The target was the bacterial ribonuclease VapC.

Target sequence: MVLDTSAIVAIHLKEPGYEQLIEKIDQAGVVAVGAPTLLESAMVLSSRMQTHARVVLLGTLRRMHAEIAPFGEDHFDVALEAFLRFGRGHHPAGLNFGDCMAYAVAVEAGLPLLFTGGEFAKTDVGAA

Starting minibinder sequence: DEIEELEEEAEELMEKFFFFLRTFSVQELISARSGDEDDEDEEIEEIARPMRAYFRYANKVLELMLKIEEEEEEEEKQ

All structures and binding outcomes described here came from computational prediction, and none was measured.

The first trial made two edits to the binder, Phe24Leu and Glu69Gln, and computed binding went up. On the first helix, Phe24 had no stable partner, whereas the smaller leucine settled against target Phe97. On the second, Gln69 gave up the salt bridge to target Arg62 and lay against target Leu58, while binder Glu73 took over the bridge and binder Ile68 reached target Arg54. The design probably gained packing without sacrificing the charge pair. With both edits, it became the current lead.

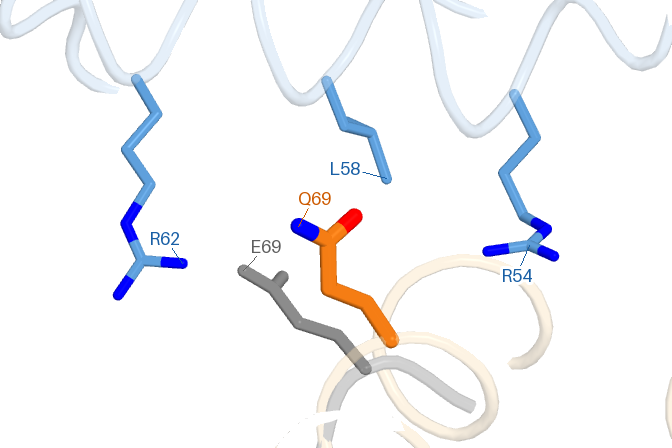
Glu69Gln beside target Arg54, Leu58 and Arg62, with the old side chain gray, the new one orange and target residues blue. The close-ups each come from a single predicted structure, whose polar contacts are dashed; only those that persist from model to model count as bonds in the text.

The second trial combined Leu21Pro, Ala32Glu, Ile68Arg and Gln69Ala, and ranked lower than the current lead. The variant could not be placed reliably on the target, so its contacts were unknown. Binder Leu21, Ile68 and Gln69 had rested on target Met43, Arg54 and Leu58, respectively. A proline within a helix and an arginine facing another arginine were both plausible liabilities, but neither was tested alone. The edits were dropped.

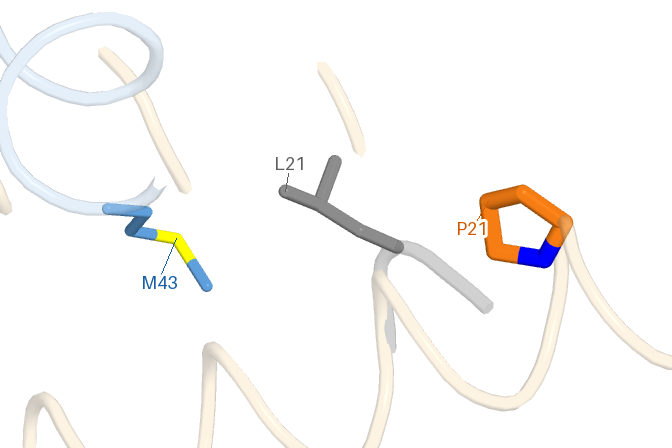
Leu21Pro near target Met43, with the variant laid onto the earlier design's pose.

With Ser31Trp and Leu62Val in the third trial, predicted affinity was higher. Binder Ser31 had made no lasting contact, but the much larger tryptophan reached target Phe83, plausibly burying more aromatic surface. Binder Val62 stayed on target Ala35 and exchanged target Ile68 for Leu38. Elsewhere, binder Leu66 picked up target Leu58, and binder Met14 left target Ala42. Either edit could have supplied the gain, and both were carried forward.

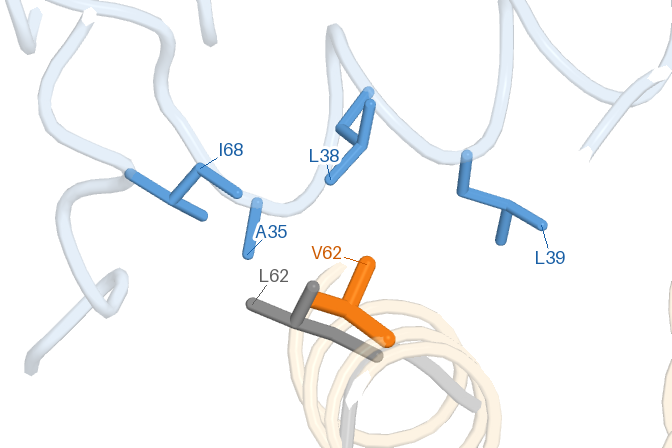
Leu62Val among target Ala35, Leu38, Leu39 and Ile68.

The fourth trial, Arg49Lys, left computed binding essentially unchanged. Neither side chain engaged the target from this position on the second helix, and the positive charge was preserved, so there was little reason for the interface to respond. The current lead kept Arg49.

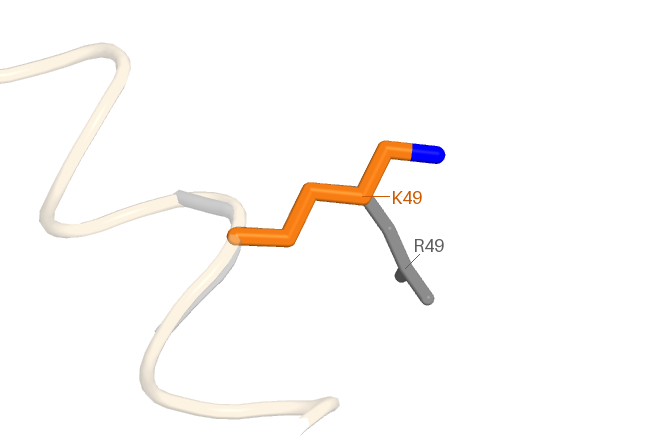
Arg49Lys, with no target residue close enough to be drawn.

The fifth trial brought in Glu5Arg, Arg22Ala, Leu29Asp and Asp38Lys, and scored above the current lead. Of these binder positions, only 29, on the first helix, acquired a partner: the leucine had been idle, while the aspartate formed a salt bridge with Arg88 in a target loop. That pairing was the most visible explanation, although the other edits also altered charge and could have acted indirectly. All four were kept.

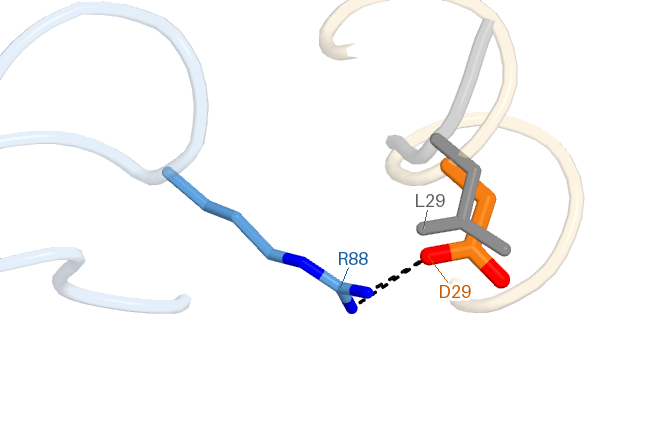
Leu29Asp and target Arg88.

Predicted affinity was lower in the sixth trial, which made Phe17Leu, Tyr54Asn, Phe55Met and Glu72Asp. Binder Tyr54 had lain against target Pro36, Phe97 and Met101, and the short, polar asparagine held none of them. Binder Leu17 lost target Met43 and only grazed Leu39, while binder Met55 retained target Phe76 but not Phe71, Gly72 or Met101. Binder Asp72 preserved the salt bridge to target Arg54. Removing three aromatic rings together probably stripped too much hydrophobic packing, though no single ring could be blamed. The current lead stood.

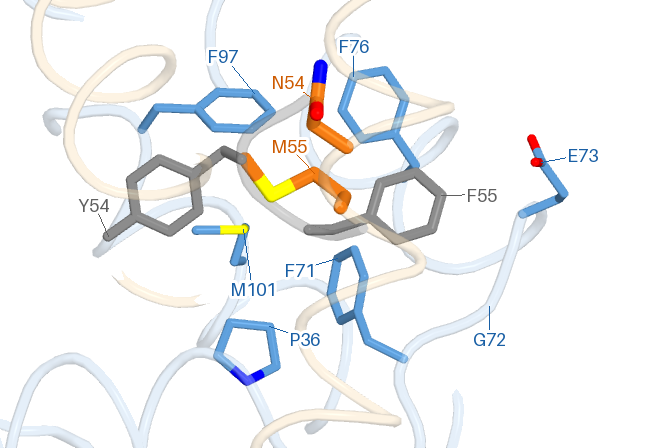
Phe55Met and Tyr54Asn with target Pro36, Phe71, Phe76, Phe97 and Met101.

In the seventh trial, Val61Ile alone ranked higher. Both residues sat against target Leu39 from the binder's second helix, and the neighboring binder Val62 now touched that leucine too. The extra carbon of isoleucine probably filled the space there more snugly. The gain came even though binder Glu7 lost its salt bridge to target Arg54, and binder Tyr54 and Phe55 drew away from target Pro36 and Gly72, respectively. Ile61 joined the current lead.

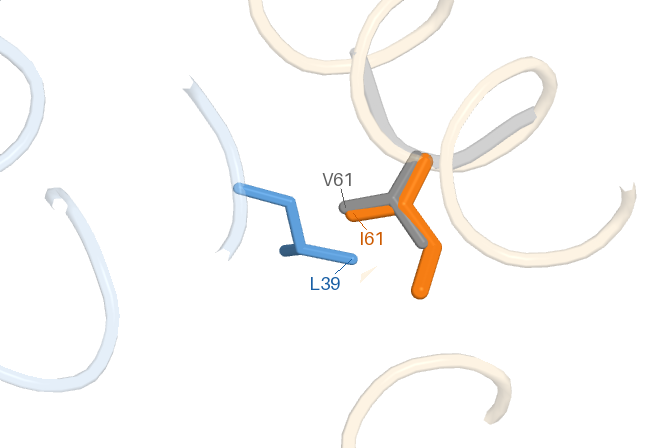
Val61Ile next to target Leu39.

Arg56Lys, the eighth trial, scored about level with the current lead. Either basic side chain only brushed target Glu73 from the second helix, so the exchange probably had little to disturb. Binder Met65 slipped off target Ala42 at no evident cost. The edit was not retained.

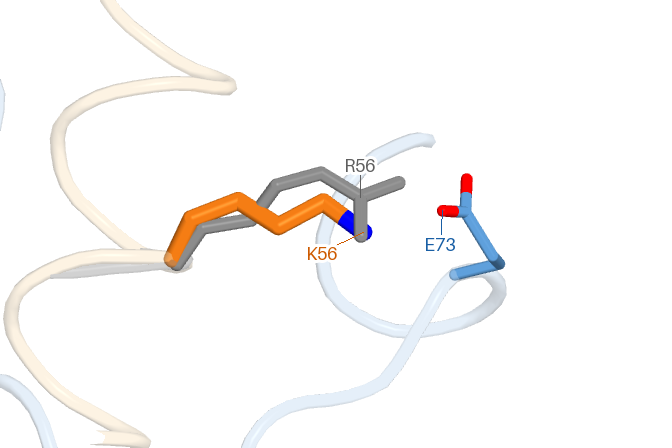
Arg56Lys near target Glu73.

The ninth trial introduced Ser25Asp, Asp36Ser, Glu43Leu and Phe55Glu, and computed binding went up. Binder Asp25 formed a salt bridge to target Arg88 that serine had not offered, and binder Glu28 settled against target Phe83 and Arg88. Binder Glu7 also recovered its bridge to target Arg54. Position 36, in the binder's loop, stayed out of contact, while binder Leu43 traded a hydrogen bond with target His90 for glancing contacts with target Leu84 and His90.

Binder Glu55 looked less favorable, since it kept target Phe71 but lost Phe76 and Met101 and put a negative charge near target Glu73. The gains around target Arg88 may have outweighed this, so the result did not show that glutamate itself helped at 55. All four edits passed into the current lead.

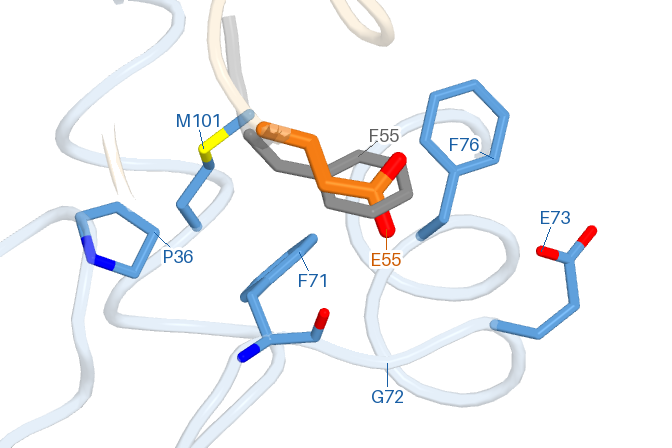
Phe55Glu with target Phe71, Glu73, Phe76 and Met101.

Predicted affinity hardly moved with Asp29Glu in the tenth trial. The longer acid made the same salt bridge to target Arg88, which suggested that this site tolerated some variation in reach when the charge was preserved. The current lead retained Asp29.

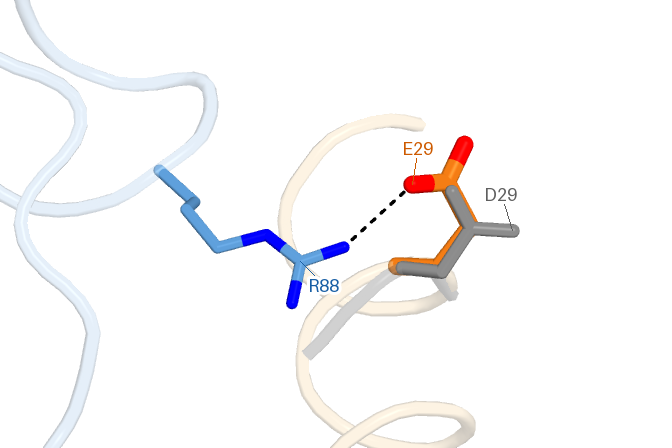
Asp29Glu and target Arg88.

The eleventh trial paired Asp25Phe with Glu55Gly and scored below the current lead. Binder Phe25 could not form the salt bridge to target Arg88 and found no substitute, and binder Glu28 stopped packing against that arginine. Binder Gly55 kept only a faint contact with target Phe71, and glycine also tends to destabilize helices. Either loss might have mattered. A new bridge from binder Arg56 to target Glu73 evidently did not compensate, and the pair was discarded.

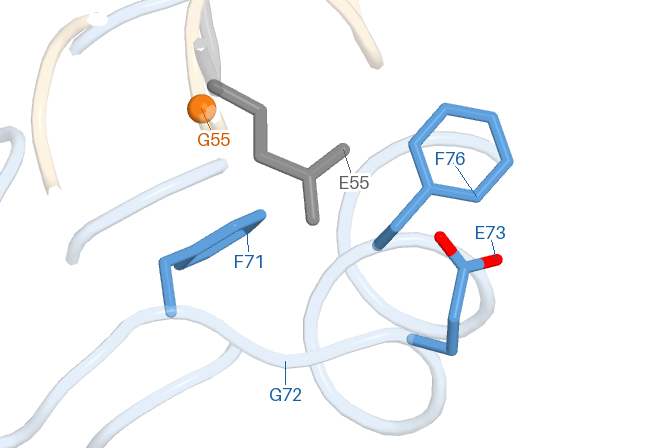
Glu55Gly beside target Phe71, Gly72, Glu73 and Phe76.

Leu21Arg and Pro50Tyr made up the twelfth trial, and computed binding went down. Binder Leu21 had given target Met43 a nonpolar partner, whereas the charged arginine scarcely reached it. Binder Pro50 had rested on target Phe97, and tyrosine, despite its size, made no consistent contact. The salt bridges from binder Asp25 and Glu28 to target Arg88 also disappeared, so the cost may have spread beyond the edited sites. Neither edit was kept.

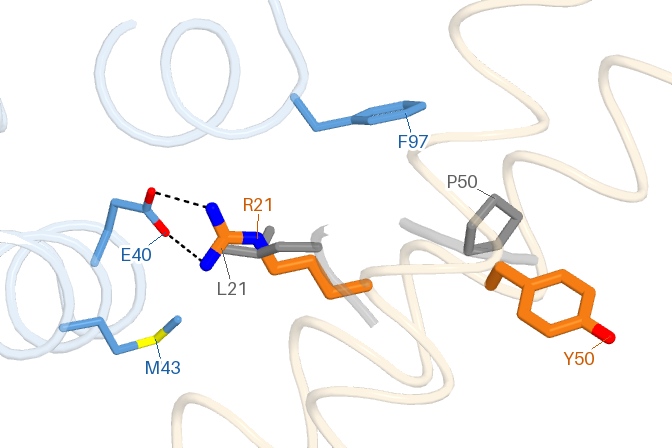
Leu21Arg and Pro50Tyr with target Glu40, Met43 and Phe97.

The thirteenth trial, with Glu28Asp, Ala32Ser, Leu43Met and Met65Tyr, ranked far lower. Binder Asp28 still met target Phe83 and paired with Arg88, but the shorter acid lost glutamate's contact with target Asn96 and its hydrogen bond to the backbone of target Phe97. Binder Asp29 lost its own bridge to that arginine, and the bulky binder Tyr65 kept target Arg54 but left Ala42. Binder Ser32 gained a hydrogen bond to the target backbone at Arg88, while binder Met43 remained peripheral. Reduced reach at 28 and poorer fit at 65 were both reasonable suspects. The current lead was unchanged.

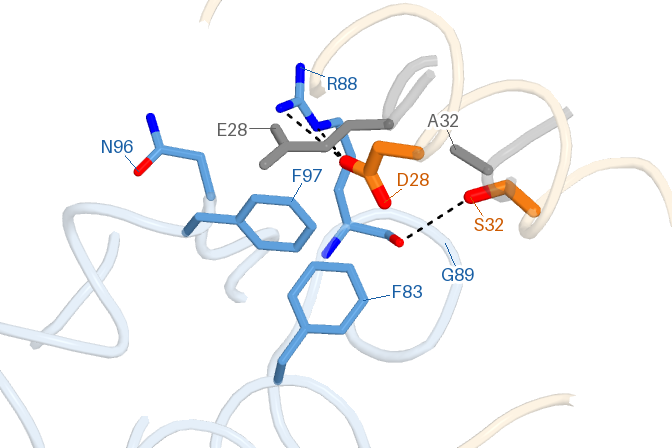
Glu28Asp and Ala32Ser among target Phe83, Arg88, Gly89, Asn96 and Phe97.

After Leu21Val, Leu24Phe, Glu28Gln and Ala32Leu in the fourteenth trial, predicted affinity was much lower. The neutral binder Gln28 made a hydrogen bond to target Arg88 in place of the salt bridge, and no longer held the backbone of target Phe97. Packing around that phenylalanine also shifted: binder Val21 moved there from target Met43 and binder Phe24 maintained contact, but binder Trp31, Ile47 and Pro50 all came away. Binder Leu32 leaned on target Gly89. The lost charge and the rearranged packing could each have contributed, and the set was rejected.

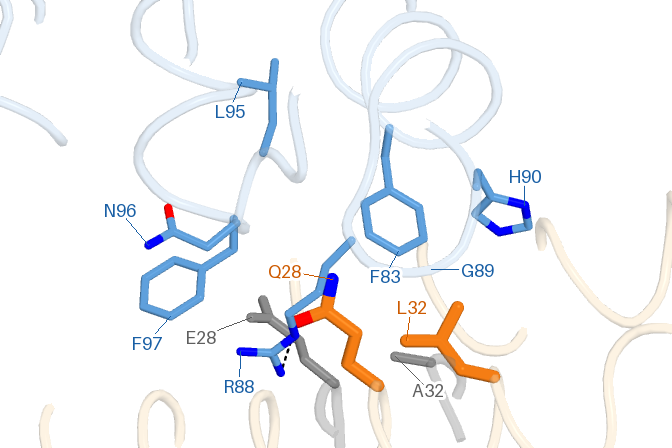
Glu28Gln and Ala32Leu with target Phe83, Arg88, Gly89, Asn96 and Phe97.

The fifteenth trial, Glu40Leu with Ile44Ala, ranked about even with the current lead. On the second helix, alanine only skimmed target Leu80 and Leu84, where isoleucine had sat firmly against the latter. Binder Leu40 now lightly touched target Leu84, and binder Leu43 moved closer to it, perhaps making up the difference. The edits were not adopted.

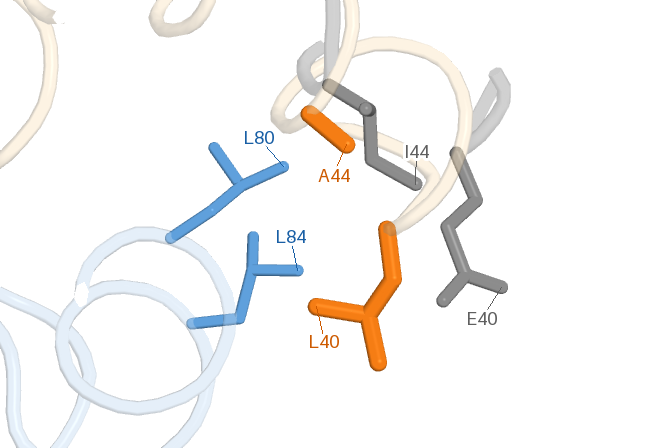
Ile44Ala and Glu40Leu near target Leu80 and Leu84.

The sixteenth trial made Leu43Met, Met51Val, Val62Asn and Met65Val, and computed binding went down sharply. No dependable model of the complex emerged, leaving only the old contacts as a guide. Binder Leu43 had been marginal, but binder Met51 had nestled among target Phe76, Ala79, Leu80 and Phe97. Binder Val62 had met target Ala35, Leu38 and Leu39, and binder Met65 had met target Ala42 and Arg54. Shortening both methionines and putting an amide against nonpolar side chains plausibly undermined this packing. None of the edits was carried forward.

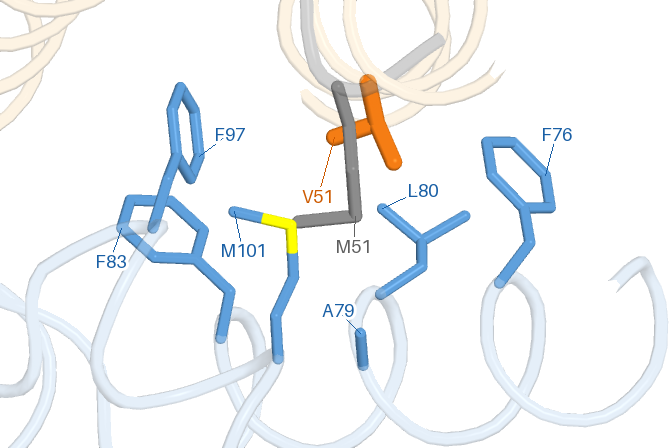
Met51Val with target Phe76, Ala79, Leu80, Phe83, Phe97 and Met101.

Glu7Tyr, Phe17Met, Gln69Ala and Glu73Gly, in the seventeenth trial, scored far below the current lead. Binder Met17 preserved the contacts with target Leu39 and Met43, but binder Tyr7 offered target Arg54 a hydrogen bond instead of a salt bridge. Binder Ala69 lost glutamine's hydrogen bond to that arginine and most of its contact with target Leu58, and binder Gly73 gave up the bridge to target Arg62. Weaker pairing with these arginines was a likely contributor, alongside packing lost by binder Met14 and Leu21. These edits were dropped too.

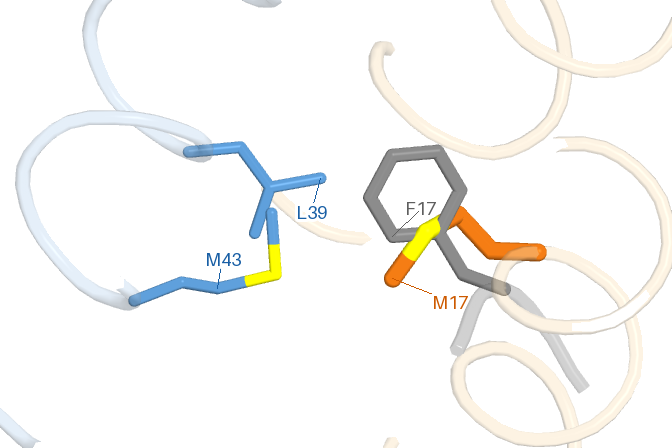
Phe17Met beside target Leu39 and Met43, with the old binder laid onto the new pose.

The best design overall came from the ninth trial and included the edits of the first, third, fifth and seventh. It ranked far higher than the starting design, and its interface was predicted with confidence.

Final minibinder sequence: DEIERLEEEAEELMEKFFFFLATLDVQEDIWARSGSEKDEDELIEEIARPMRAYERYANKIVELMLKIQEEEEEEEKQ

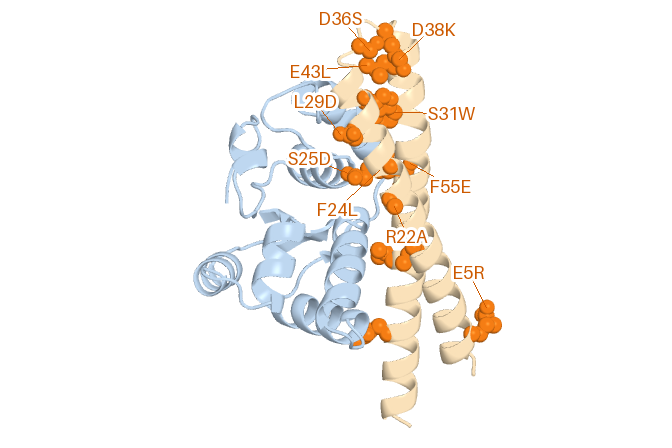
The final complex, with the target pale blue, the binder pale orange and side chains that differ from the start as orange spheres.

The predictions favored a binder that covered two hydrophobic patches on VapC. Binder Leu24, Trp31, Ile47, Pro50, Met51 and Tyr54 supplied aliphatic and aromatic surface around target Phe97 and the nearby Phe76, Leu80 and Phe83. Binder Met14, Phe17, Leu21, Ala58, Ile61, Val62 and Met65 laid nonpolar side chains along the target helix from Ala35 to Met43. There, isoleucine at binder position 61 was the only improvement traced to a single edit.

Around those patches, the predictions favored acids facing the target's arginines: binder Asp25, Glu28 and either Asp or Glu at 29 for target Arg88, binder Glu7 and Glu72 for target Arg54, and binder Glu73 for target Arg62. Binder Glu28 appeared to offer both charge and reach to the target backbone, while binder Gln69 combined a hydrogen bond with packing. Binder positions 40, 44, 49 and 56 tolerated the changes tried, and an aromatic ring at 55 was not essential.

The changes to avoid were inferred from grouped edits and so were less certain individually. Predicted affinity was lower in designs that shortened or neutralized binder Glu28, removed the acids at 7, 25 or 73, replaced Leu21, Ala32, Pro50 or Met65, trimmed Met51 or Gln69, or put a small polar residue at 54 or 62.